Interviewer: The target is a hydroxymyristoyl-ACP dehydratase from Fastidiosibacteraceae: MINDHTRLPQIIHQSITQNEDEAQLELDIYFHRDLIFFKGHFENTPILPGIAQTDFVIAFAARFLEVDKKTIANIPQLKFSRVILPESTLKLCISKKPNLLTFRYIDKNNATYSNGKIKL

The starting binder is a nanobody: DVQLVESGGGLVQPGGSLRLSCVASGFTVSDYYMGWVRQAPGKGLEWVSEIFLLGFTVYADSVKGRFAISRDNAKNTLYLQMNRLKPEDTAVYYCARGEEFEDGFAYAGQGTQVTVSS

The two are predicted to dock like this:
């Protein structure tokens, strides 16, 4: 293997729900310590960068919600409430509507870690 | 069909700079994790740098602060700017394409030789 890093959190569980104009993806995901985004030399306590969190949303939406990555415009809104640390498990909820992705990272108690919107 | 063509290598003195280019065809570079790997004489492949879907970049410790990966989506081209080159950077450099949900890279080009020597 020409690299030994992981690009995406590990999916523990997934479900997809579709209604008329909205598809919803729920992922239970584990942020293994070997995620490339944790291997920085800048921090004594590695923290998942916000742009990595958005990069994951795009990858999962392309794979599971048939989002065409070429249609993604500038990201209009990103809010980060709590840091995501290595070895954490969170639920990532992604909603697809015709022109919009919304996403939220939450824990088992429904506390929000981050959320945002990506214009399609 | 997927094709990656590297160029821009050559002979340079220590402390010099080179910019490598990689022209992609058969796919759009911004749709994939793209990166550079290198192979020094008699050594295995070494991961150098990678650019992620939204343009976030990561680097091997040995090149951090000296190398910069970038892409030009209009030209479907990946770049590696290499500054303050050292003899240890002597290698064949390969442009490579990765995919989500897979470790490593699925495709690589033919490579371009970089030689750093006094």
């Amino acid at each position: 293997m020409i690299n030994d890093h992981t690009r995406l959190p590990q999916i523990i569980h997934q479900s997809i729900t579709q209604n008329e104009d909205e598809a919803q993806l729920e992922l239970d995901i584990y942020f293994h310590r070997d995620l490339i985004f944790f291997k920085g030399h800048f921090e004594n306590t590695p923290i998942l960068p916000g742009i990595a969190q958005t990069d994951f949303v795009i990858a999962f939406a392309a794979r599971f919600l048939e989002v065409d990555k070429k249609t993604i415009a500038n990201i209009p809104q990103l809010k980060f409430s709590r840091v995501i640390l290595p070895e954490s498990t969170l639920k990532l909820c992604i909603s697809k509507k015709p022109n919009l992705l919304t996403f939220r990272y939450i824990d088992k108690n429904n506390a929000t870690y981050s959320n945002g919107k990506i214009k399609l | 069909d997927v094709q990656l063509v590297e160029s821009g290598g050559g002979l340079v003195q220590p402390g010099g700079s080179l910019r490598l280019s990689c022209v992609a065809s058969g796919f759009t570079v911004s749709d994939y994790y793209m990166g550079w790997v290198r192979q020094a004489p008699g050594k295995g492949l070494e991961w150098v740098s990678e650019i992620f879907l939204l343009g976030f970049t990561v680097y091997a410790d040995s090149v951090k602060g000296r190398f910069a990966i970038s892409r030009d989506n209009a030209k479907n081209t990946l770049y590696l700017q290499m500054n303050r080159l050292k003899p240890e950077d002597t290698a064949v450099y390969y442009c490579a394409r990765g995919e989500e949900f897979e470790d490593g890279f699925a495709y690589a080009g033919q490579g371009t030789q970089v030689t750093v020597s006094s």

How does it sit?

Designer: Numbering sequentially along each chain, not by an antibody scheme, the binder's Phe52 to Phe56 stretch covers a mostly nonpolar target patch around Phe37, Ile51 and Ile58. Other binder residues reach the target's Arg7, Lys69 and Lys70. All structures and binding effects here are computed, and none has been measured.

Interviewer: How does isoleucine in place of the binder's Val58 change affinity?

Designer: It probably leaves it unchanged. Both side chains rest on the target's Ile36, and the extra carbon brings no predicted benefit, so valine stays.

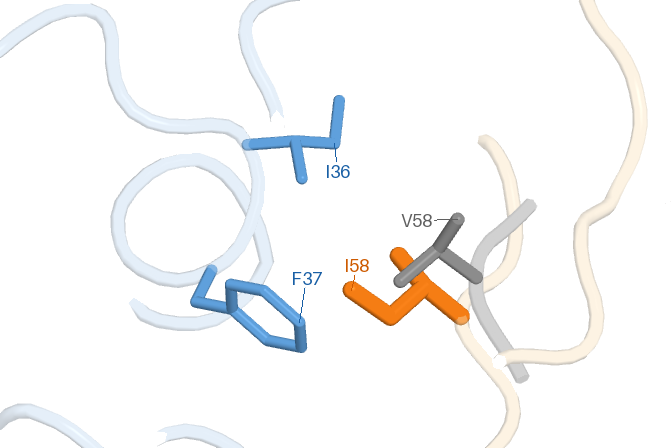
Isoleucine (orange) in place of Val58 (gray), with the target's Ile36 and Phe37 (blue). Each close-up shows one of several predicted models, with close polar atoms joined by dashes; a bond that most other predictions lack is treated as absent in the text.

Interviewer: Should leucine in place of Phe105 go into affinity maturation?

Designer: It is optional; predicted binding seems unaffected. Packing shifts from the target's Ile2 to Arg7, and a backbone hydrogen bond forms with Ile2, but bonds to its His5 and Arg7 disappear elsewhere. These changes may cancel, and phenylalanine stays.

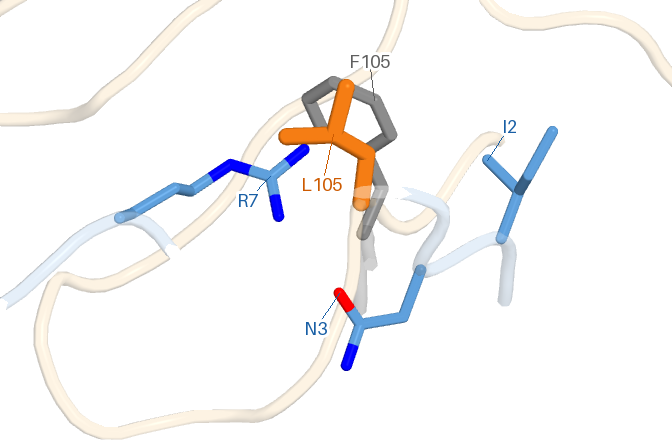
Leucine in place of Phe105, with the target's Ile2, Asn3 and Arg7.

Interviewer: Were the binder to carry lysine in place of Asp103, how would it fare?

Designer: Likely worse than the running best. Aspartate only grazes the target's His5, Thr6 and Arg7, and the variant cannot be placed reliably. A long, positive side chain may be unwelcome beside Arg7.

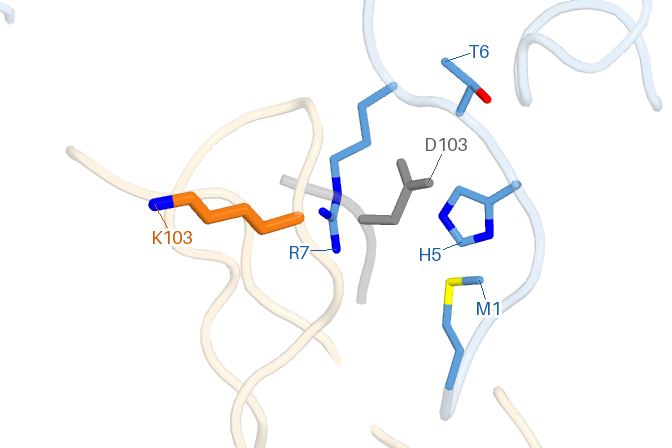
Lysine in place of Asp103, overlaid on the earlier pose, with the target's His5, Thr6 and Arg7.

Interviewer: Might isoleucine in place of Tyr33 weaken binding?

Designer: Yes, much poorer binding is expected. Tyrosine lies against the target's Arg7, and a branched side chain may be a poor substitute for that flat ring, though the variant's pose is too uncertain to tell.

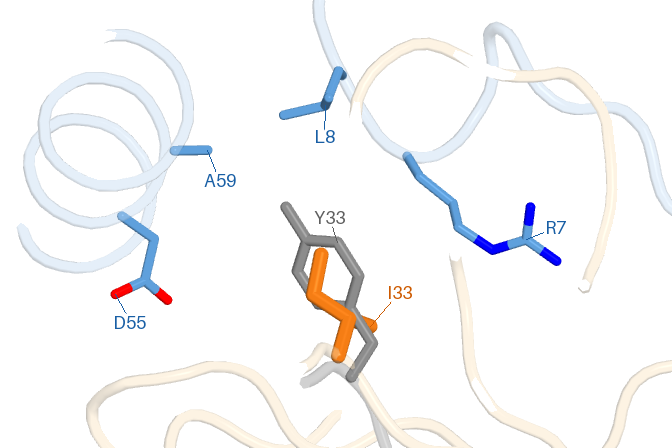
Isoleucine in place of Tyr33, with the target's Arg7, Leu8, Asp55 and Ala59.

Interviewer: Would leucine in place of Asp31 improve our hit?

Designer: Yes, an improvement is predicted, and this becomes the running best. Leucine gives up the salt bridge to the target's Lys70 but still touches both lysines and keeps the backbone hydrogen bond to Lys69. Their hydrocarbon stems may suit a nonpolar neighbour. The binder's Leu53 also gains contact with the target's Ile58.

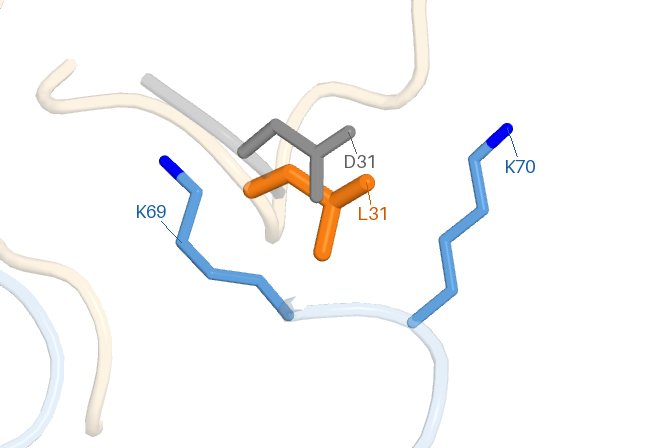
Leucine in place of Asp31, with the target's Lys69 and Lys70.

Interviewer: Characterise the combined effect of tryptophan in place of Tyr33, aspartate in place of Glu100 and glycine in place of Phe101.

Designer: Favourable: modelled binding improves, and all three carry forward. Tryptophan reaches beyond the target's Arg7 to Leu8, Phe37, Phe56 and Ala59, and hydrogen-bonds to Asp55. Aspartate keeps the salt bridge to the target's Lys69, while glycine trades phenylalanine's broad packing for a backbone hydrogen bond to the target's Arg63. This round alone cannot apportion the credit.

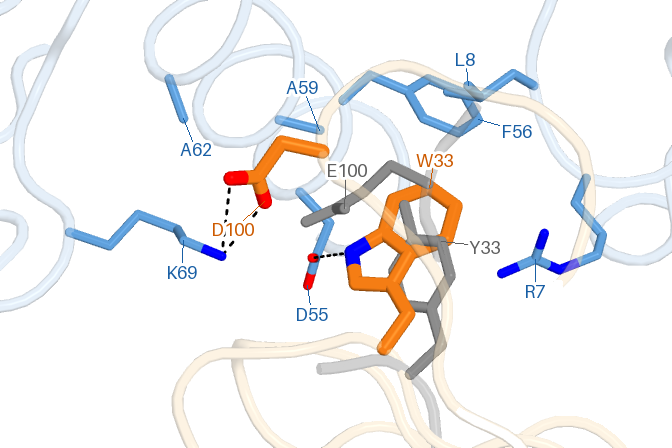
Tryptophan in place of Tyr33 and aspartate in place of Glu100, with target residues including Arg7, Asp55 and Lys69.

Interviewer: How does asparagine in place of Asp103 change affinity?

Designer: The prediction is about the same, so aspartate stays. Asparagine keeps the hydrogen bond to the target's Arg7 backbone and adds others to Asn3 and His5. Such bonds may only repay the cost of displacing water.

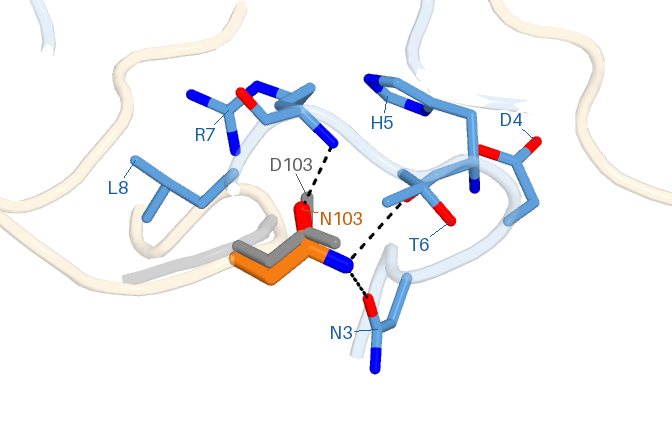
Asparagine in place of Asp103, with the target's Asn3 through Leu8.

Interviewer: Should alanine in place of Leu54 go into affinity maturation?

Designer: No; it is predicted to undermine binding severely. Leucine nestles among the target's Ile51, Thr54, Ile58 and Ile75, with its backbone bonded to Asp55. Alanine reaches only Ile51, probably leaving that nonpolar hollow underfilled.

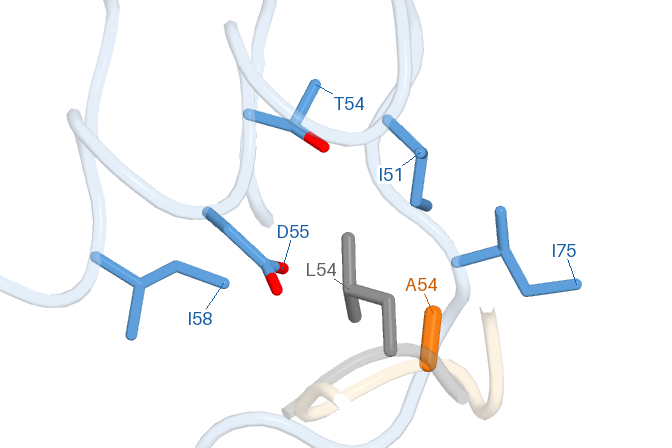
Alanine in place of Leu54, with the target's Ile51, Thr54, Asp55, Ile58 and Ile75.

Interviewer: How would the binder fare with tyrosine in place of Trp33, leucine in place of Val58 and isoleucine in place of Gly101?

Designer: Likely far worse than the running best. No dependable pose emerges to show what becomes of tryptophan's broad packing or glycine's bond to the target's Arg63, and no single substitution can be blamed.

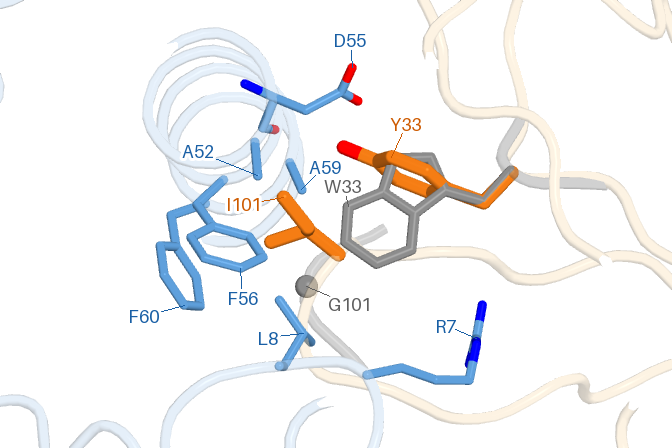
Isoleucine in place of Gly101 and tyrosine in place of Trp33, overlaid on the earlier pose, with target residues including Arg7, Asp55 and Phe60.

Interviewer: Might a variant with asparagine in place of Gly104 bind more poorly?

Designer: No; similar binding is expected, and glycine stays. Both residues hydrogen-bond to the target's Arg7 through their backbone, so the added side chain seems to contribute little.

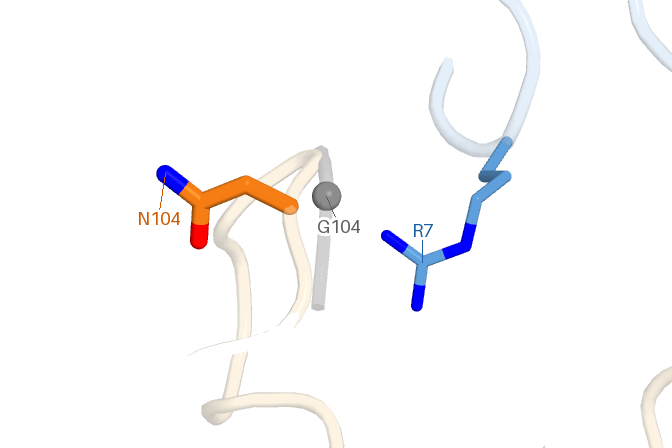
Asparagine in place of Gly104, with the target's Arg7.

Interviewer: Would switching to glycine in place of Asp103 improve our hit?

Designer: Yes, it is a predicted improvement and the new running best. Aspartate bonds to the backbone of the target's Arg7, whereas glycine holds that residue through its own backbone. Its flexibility may let the loop settle more comfortably.

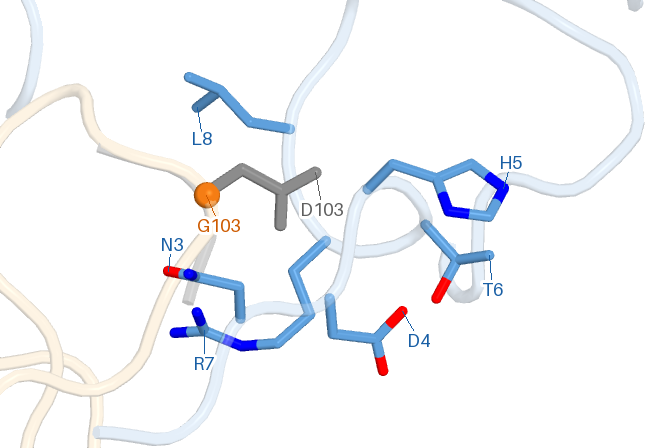
Glycine in place of Asp103, with the target's Asn3 through Leu8.

Interviewer: Characterise the effect of serine in place of Gly101.

Designer: Strongly unfavourable: computed binding suffers. The backbone bond to the target's Arg63 survives, but the binder's Trp33, Leu54 and Asp100 lose touch with the target's Ala59, Ile58 and Ala62, respectively. Serine may shift this version of the loop, though size alone is no explanation, since phenylalanine fits in the starting design.

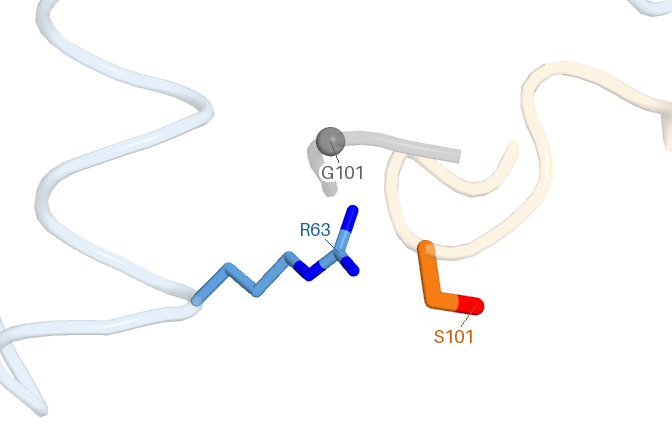
Serine in place of Gly101, with the old binder overlaid on the new pose beside the target's Arg63.

Interviewer: How does affinity change with tyrosine in place of Trp33, methionine in place of Phe52 and aspartate in place of Gly103?

Designer: It is predicted to fall, so none is kept. Tyrosine still bonds to the target's Asp55 but loses Leu8, Phe37 and Phe56. Methionine adds contact with the target's Arg7 and Ile36, and aspartate bonds to its Arg7 and Leu8 backbone, apparently without making up the difference.

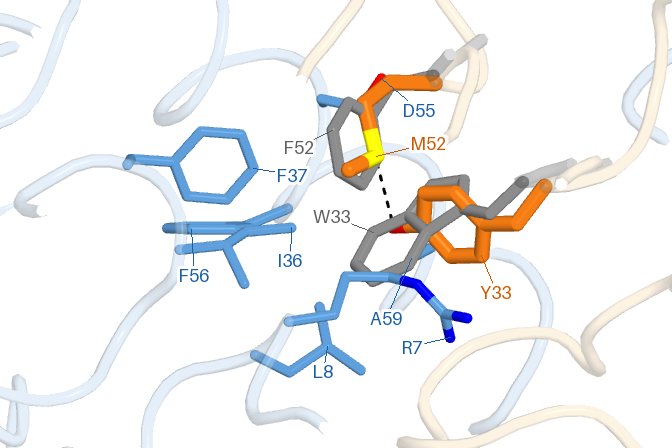
Tyrosine in place of Trp33 and methionine in place of Phe52, with target residues including Leu8, Ile36 and Phe37.

Interviewer: Should tyrosine in place of Trp33 go forward on its own?

Designer: No; modelled binding drops sharply. Again the bond to the target's Asp55 persists while contact with its Leu8, Phe37 and Phe56 vanishes. This round isolates the position, suggesting that tryptophan's larger ring matters for reaching those nonpolar residues.

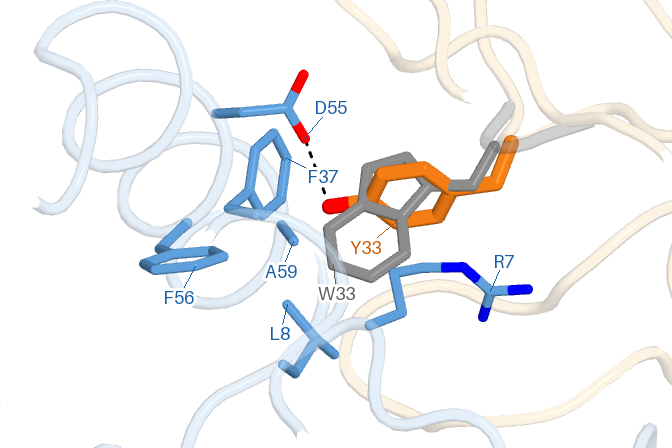
Tyrosine in place of Trp33, with target residues including Leu8, Phe37, Asp55 and Phe56.

Interviewer: Were the binder to carry glycine in place of Leu54, how would it fare?

Designer: Likely far worse than the running best. Glycine merely brushes the target's Ile51 and Asp55, vacating leucine's hollow. As with alanine, the binder's Trp33 also loses its bond to Asp55, so leucine may help seat its neighbours.

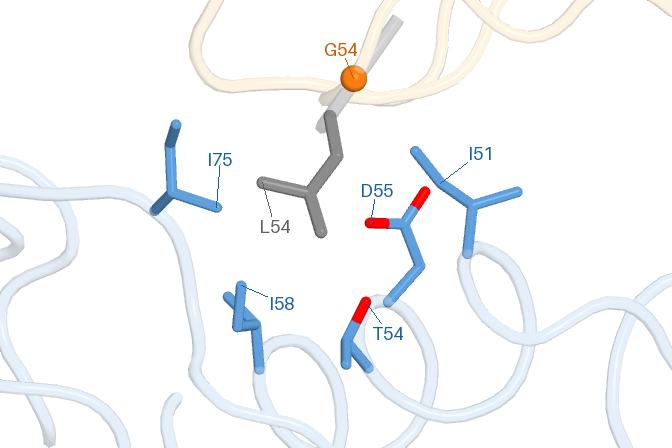
Glycine in place of Leu54, with the target's Ile51, Thr54, Asp55, Ile58 and Ile75.

Interviewer: Might binding weaken with proline in place of Leu54, glutamate in place of Gly98 and aspartate in place of Glu102?

Designer: Yes, far poorer binding is expected. Proline lacks a backbone NH and could disturb the bond to the target's Asp55. But the other substitutions alter residues near its Arg7 and Arg63, and without a trustworthy pose the cause stays open.

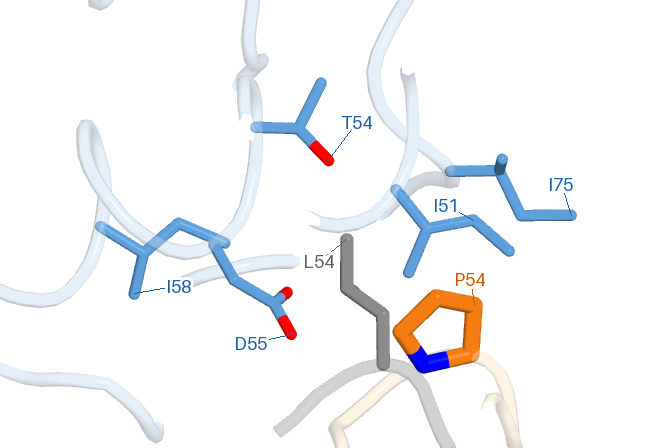
Proline in place of Leu54, with the target's Ile51, Thr54, Asp55, Ile58 and Ile75.

Interviewer: Would isoleucine in place of Val58 improve the present running best?

Designer: Yes, an improvement is predicted, and it is kept. Valine touches only the target's Ile36, while isoleucine now also reaches Phe37 and Lys39. The same substitution is neutral in the starting design, so the intervening changes probably position it differently.

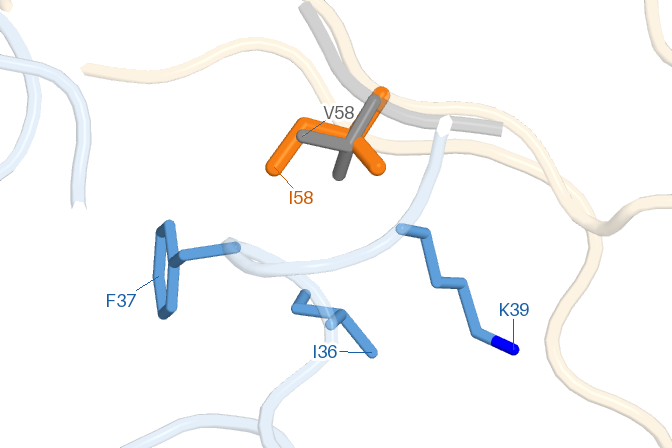
Isoleucine in place of Val58, with the target's Ile36, Phe37 and Lys39.

Interviewer: Which design is best overall?

Designer: The one carrying Leu31, Trp33, Ile58, Asp100, Gly101 and Gly103. It has a confidently modelled interface and is predicted to bind far better than the start: DVQLVESGGGLVQPGGSLRLSCVASGFTVSLYWMGWVRQAPGKGLEWVSEIFLLGFTIYADSVKGRFAISRDNAKNTLYLQMNRLKPEDTAVYYCARGEDGEGGFAYAGQGTQVTVSS

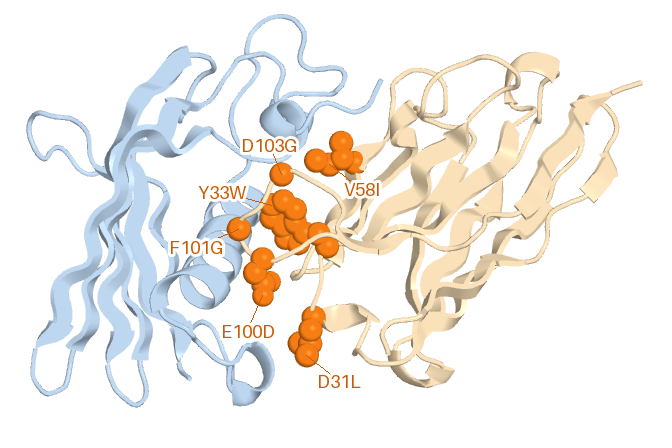
The final complex, with the target pale blue, the binder pale orange and the changed side chains as orange spheres.

Interviewer: What does this target want from a binder?

Designer: The predictions favour two nonpolar anchors on the binder: tryptophan at 33 and leucine at 54, each also hydrogen-bonded to the target's Asp55. Around them, they favour leucine at 31 against the target's lysines and, in this setting, isoleucine at 58. An acidic residue at 100 maintains the salt bridge to the target's Lys69, while glycines at 101 and 103 offer backbone bonds to its Arg63 and Arg7.

They argue against shrinking either anchor, serine at 101 and lysine at 103. Extra hydrogen bonds alone promise little, and a neutral substitution can deserve another look once its surroundings change.